The target is a creatininase family protein from Actinomycetes.

Target sequence: MTGGDPVPAELARRRWPEVGDPVLAVPVGATEQHGPHLPLDTDTTIAVELCRRLAAGHDGVAVTPPVAFGSSGEHAAFPGTLSIGAPALELLLVELVRSADHFPAVVLVNAHGGNLAPLTAAARTLRSEGRRVLAWSPRGRPD

Starting nanobody sequence: QVQLVESGGGLVQPGRSLRLSCAASGYTFSNKSMAWYRQAPGKQRELVASIIIGDMTNYADSVKGRFTISRDNGKNTVYLQMNSLKPEDTAVYYCNVGYPKYWGQGTQVTVSS

All structures and effects on binding are a prediction model's plausible estimates, not measurements.

## Step 1: S33A/N58A/Y99G

Ser33 (CDR1) contacts target Pro104 and hydrogen-bonds to Arg132, Asn58 (CDR2) bonds to the target's Val133 backbone, and Tyr99 (CDR3) grazes target His102 and Pro104. The variant comes out ahead in the prediction and becomes the current lead. Ala33 keeps only the Pro104 contact, while Ala58 and binder Leu47 reach target Arg127, and binder Ile53 reaches target Leu54. Smaller side chains may allow a fit that offsets the lost hydrogen bonds, though no edit can be credited alone.

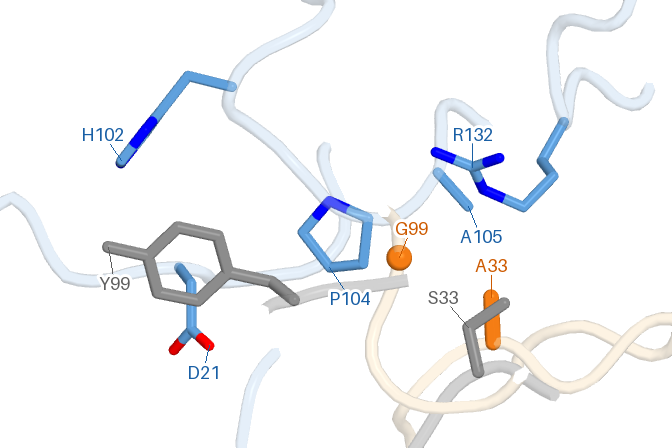
S33A/Y99G near target Pro104 and Arg132, with old side chains gray, new ones orange and target residues blue. Throughout, dashed lines are the polar contacts of just the one model drawn; some don't hold up in repeat predictions, and the text doesn't count them.

## Step 2: N31R/A33K

In CDR1, Asn31 rests against target His58 and Asp59, hydrogen-bonding to the latter's backbone, and Ala33 meets target Pro104. Predicted affinity falls sharply, so the current lead stands. No reliable binding mode emerges, possibly because Lys33 brings bulk and positive charge near target Arg132.

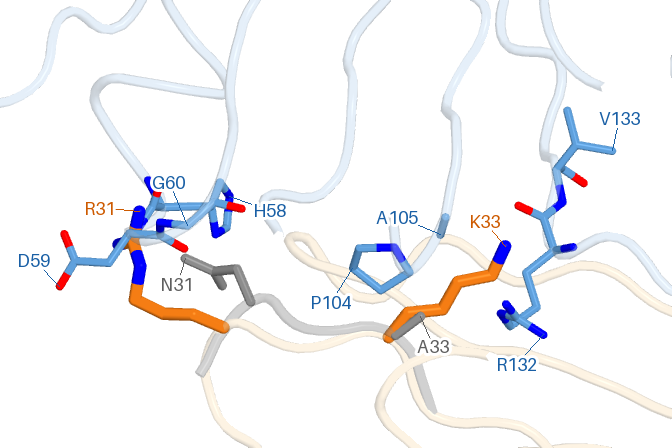
N31R/A33K near target Asp59, Pro104 and Arg132.

## Step 3: I52L/G98L

Ile52 (CDR2) lies against target Ala105 and Leu134, while Gly98 (CDR3) brushes target Pro104. The pair is predicted to be very damaging and is dropped. The binder's placement becomes uncertain; altered branching at 52 or added bulk at 98 could spoil the fit.

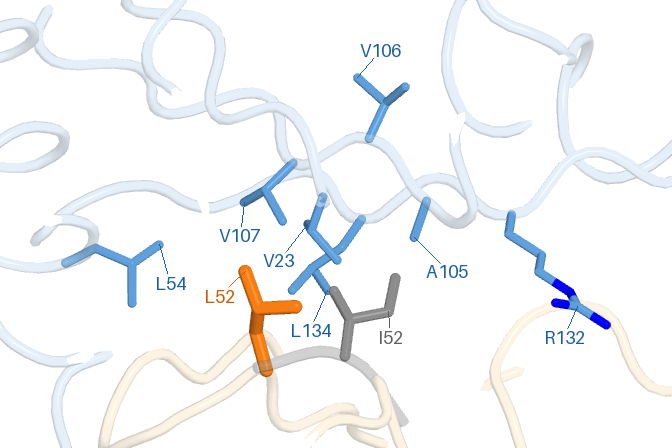
I52L near target Ala105 and Leu134.

## Step 4: N31L/A33R

These edits replace Asn31, bonded to the target's Asp59 backbone, and Ala33, beside target Pro104. The variant is expected to be a much weaker binder than the current lead. It has no dependable pose. Leucine cannot supply a side-chain hydrogen bond, and arginine may crowd position 33.

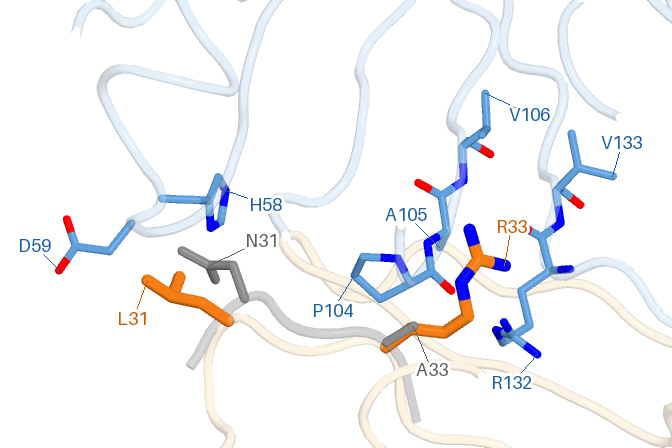
N31L/A33R near target Asp59, Pro104 and Arg132.

## Step 5: Y59R/N96L

Tyr59 (CDR2) and Asn96 (CDR3) make marginal contact with target Arg127 and Arg132, respectively. This combination comes out far behind in the prediction. Its interface is unresolved, but target arginines plausibly disfavor both another positive charge and the loss of a polar neighbor.

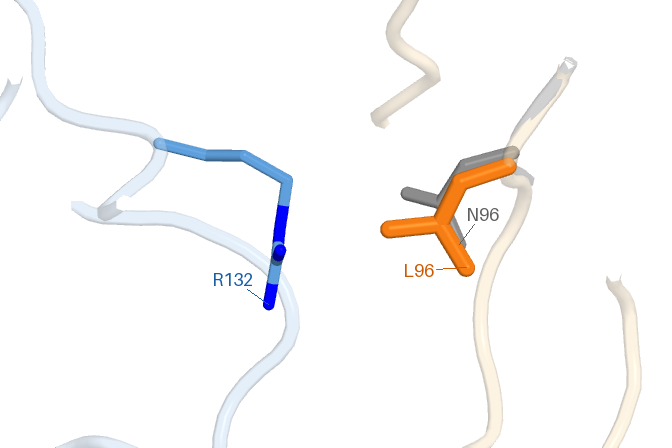
N96L beside target Arg132.

## Step 6: N31Y/M56Q

Asn31 contacts target His58 and Asp59, and Met56 (CDR2) lies on target Leu134 and Trp136. The edits are predicted to diminish binding greatly. No convincing complex forms, perhaps because polar glutamine suits the hydrophobic patch poorly or tyrosine is too large at 31.

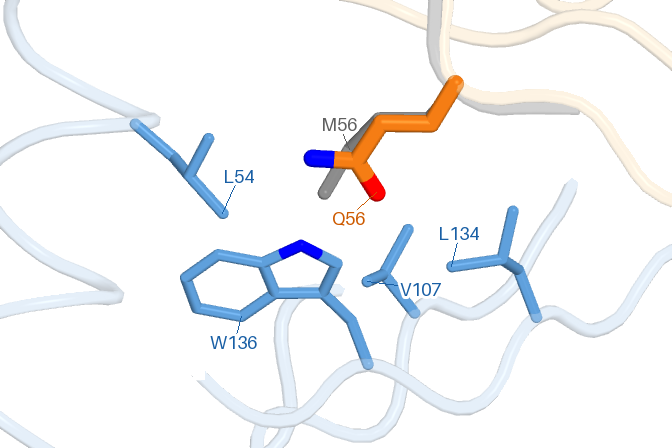
M56Q near target Leu134 and Trp136.

## Step 7: M34L/P100R

Met34 (CDR1) has no consistent target contact, and Pro100 (CDR3) skims target Asp101, His102 and Arg132. Predicted affinity rises, and both edits join the current lead. Arg100 forms a salt bridge with target Asp101, despite the like charge of target Arg131 nearby, while Leu34 stays off the interface. The bridge is the likeliest cause, although an indirect effect of Leu34 remains possible.

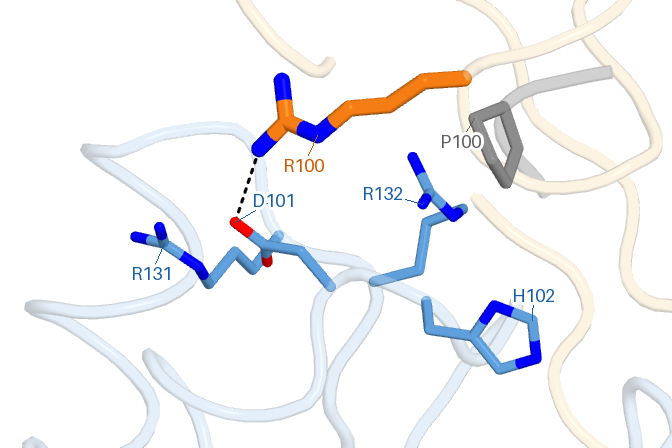
P100R near target Asp101 and Arg131.

## Step 8: M56I/N96A

Met56 covers target Leu134 and Trp136, while Asn96 lightly touches target Arg132. A far weaker binder is expected, leaving the current lead in place. The variant cannot be placed reliably. Since isoleucine is also hydrophobic, methionine's reach may matter, or the loss of Asn96 may be responsible.

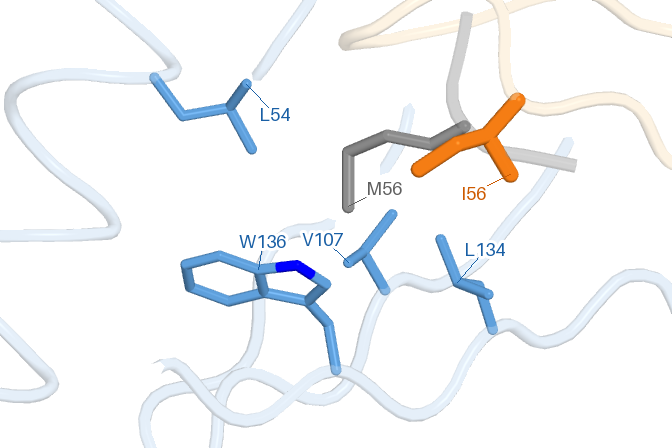
M56I near target Leu134 and Trp136.

## Step 9: G54Y/N96L

Gly54 (CDR2) grazes target His58, as Asn96 does target Arg132. In the prediction, the variant falls well behind. Its contacts are undefined; tyrosine may crowd the loop, but N96L also appears in step 5 and is equally suspect.

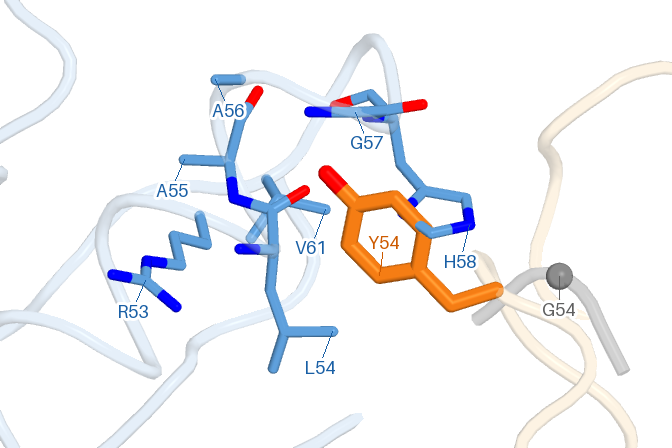
G54Y near target Leu54 and His58.

## Step 10: I52L/I53V

In CDR2, Ile52 now contacts target Ala105 and Arg132, and Ile53 sits among target Val23, His58, Val61 and Val107. These conservative edits are predicted to be highly damaging. No trustworthy pose remains. I52L is shared with step 3, suggesting that shape matters at 52.

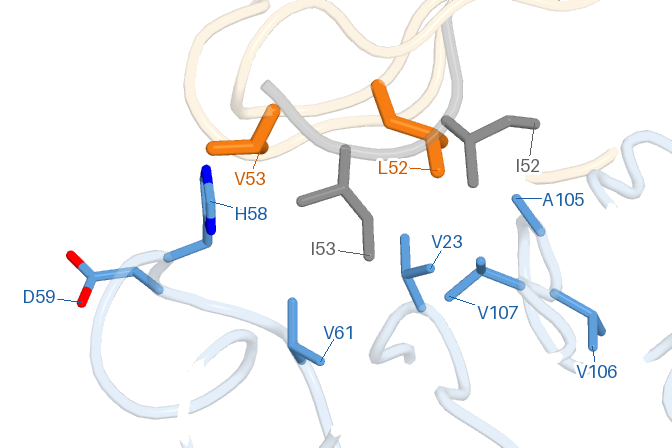
I52L/I53V near target Val23, His58 and Ala105.

## Step 11: I52L/A58R

Ile52 meets target Ala105 and Arg132, and Ala58 now rests on target Leu134. Predicted affinity drops steeply. The binder finds no settled position, which again implicates Leu52, although Arg58 could also be repelled by the target's arginines.

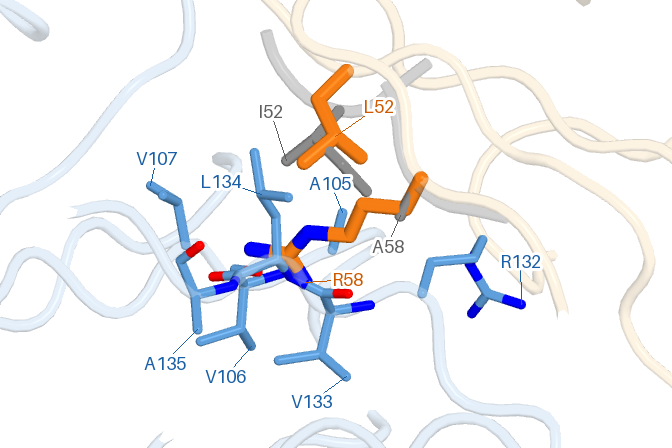
I52L/A58R near target Ala105, Arg132 and Leu134.

## Step 12: A35S/I52F/G99L

Ala35 (CDR1) and Ile52 both lean on target Arg132, which Gly99 only brushes. The trio is predicted to diminish binding severely. The resulting geometry is uncertain, but all three residues grow, so crowding around Arg132 is plausible.

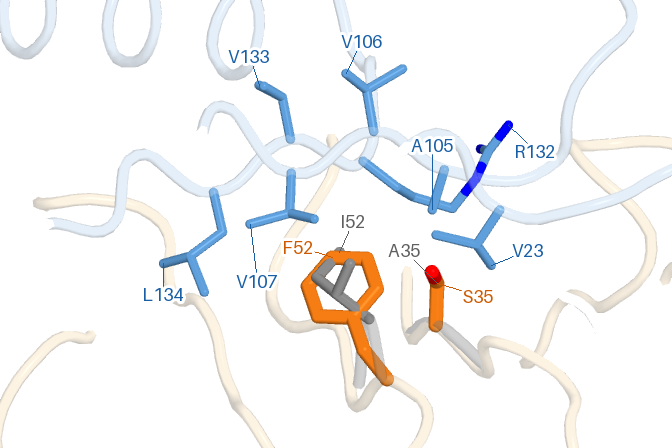
A35S/I52F near target Ala105 and Arg132.

## Step 13: S30R/I53V

Ser30 (CDR1) makes no lasting target contact, whereas Ile53 touches target Val23, His58, Val61 and Val107. The pair is predicted to be advantageous and enters the current lead. Val53 contacts target Leu54 and His58, and Arg30 finds no regular partner, so the contacts do not readily explain the gain. Valine's acceptance here points further to I52L as the problem in step 10.

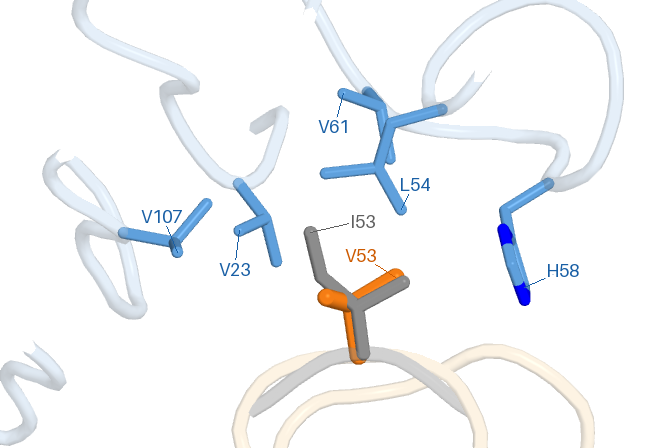
I53V near target Val23, Leu54 and His58.

## Step 14: I52M/G99Q

Ile52 fits against target Ala105, Arg132 and Val133, and Gly99 skirts target Pro104 and Arg132. The variant comes out far behind the current lead in the prediction. It lacks a credible binding mode, consistent with a need for isoleucine's shape at 52, limited room at 99, or both.

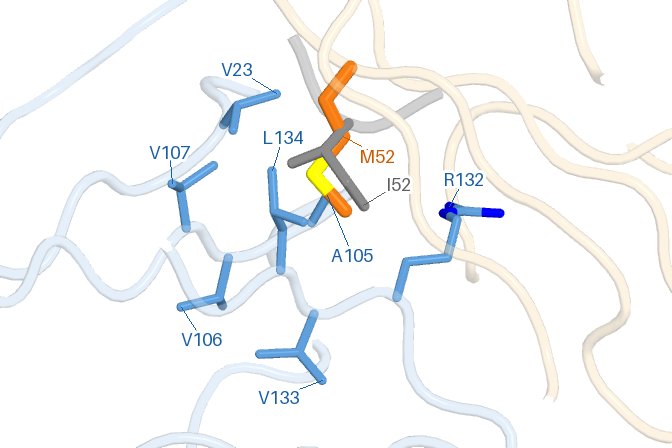
I52M near target Ala105, Arg132 and Val133.

## Step 15: N31I/T57I

Asn31 now only grazes target Asp59, and Thr57 (CDR2) lightly touches target Leu134. A weaker binder is expected, and neither edit is kept. Ile31 loses touch with the target, while Ile57 remains marginal. Binder Met56 trades target Trp136 for Val107, binder Ser50 loses target Arg132, and binder Val53 gains target Val23. The isoleucines appear to shift the interface without adding useful contact themselves.

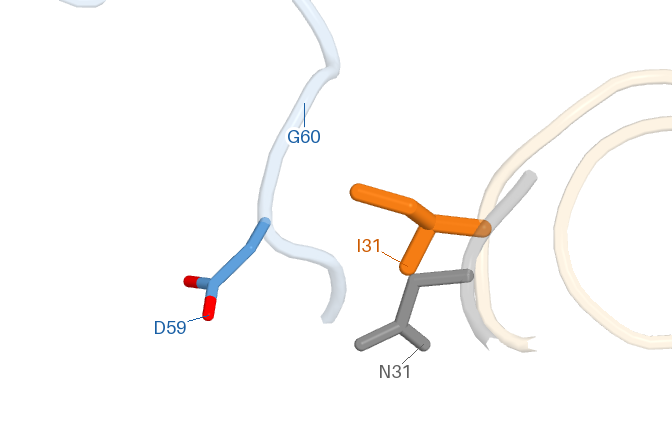
N31I near target Asp59 and Gly60.

## The final design and the target's preferences

The best design is that of step 13, carrying S30R/S33A/M34L/I53V/N58A/Y99G/P100R. It is expected to be a much stronger binder than the starting nanobody, with moderate confidence in its modelled interface.

Final sequence: QVQLVESGGGLVQPGRSLRLSCAASGYTFRNKALAWYRQAPGKQRELVASIIVGDMTAYADSVKGRFTISRDNGKNTVYLQMNSLKPEDTAVYYCNVGGRKYWGQGTQVTVSS

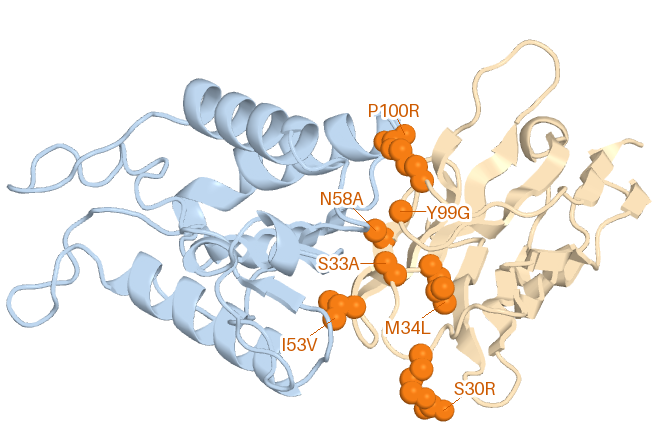
The final complex, with the target pale blue, the binder pale orange and side chains that differ from the start as orange spheres.

The predictions favor a largely hydrophobic CDR2: Ile52 against target Ala105, Arg132 and Val133, valine or isoleucine at 53 beside target His58, and Met56 over target Leu134 and Trp136. Target Arg132 is central, also contacting binder Ala35, Leu47 and Ser50 and hydrogen-bonding to binder Tyr37. Small residues at binder positions 33, 58 and 99 are favored as a group. Complementary charges complete the interface, pairing binder Arg100 with target Asp101 and binder Asp61 with target Arg124.

The predictions disfavor variants that put long, basic side chains at binder position 33 or replace binder Asn31, Met56, Asn96 or, most often, Ile52, even with leucine. Because every edit comes with others, these preferences are inferences from combinations.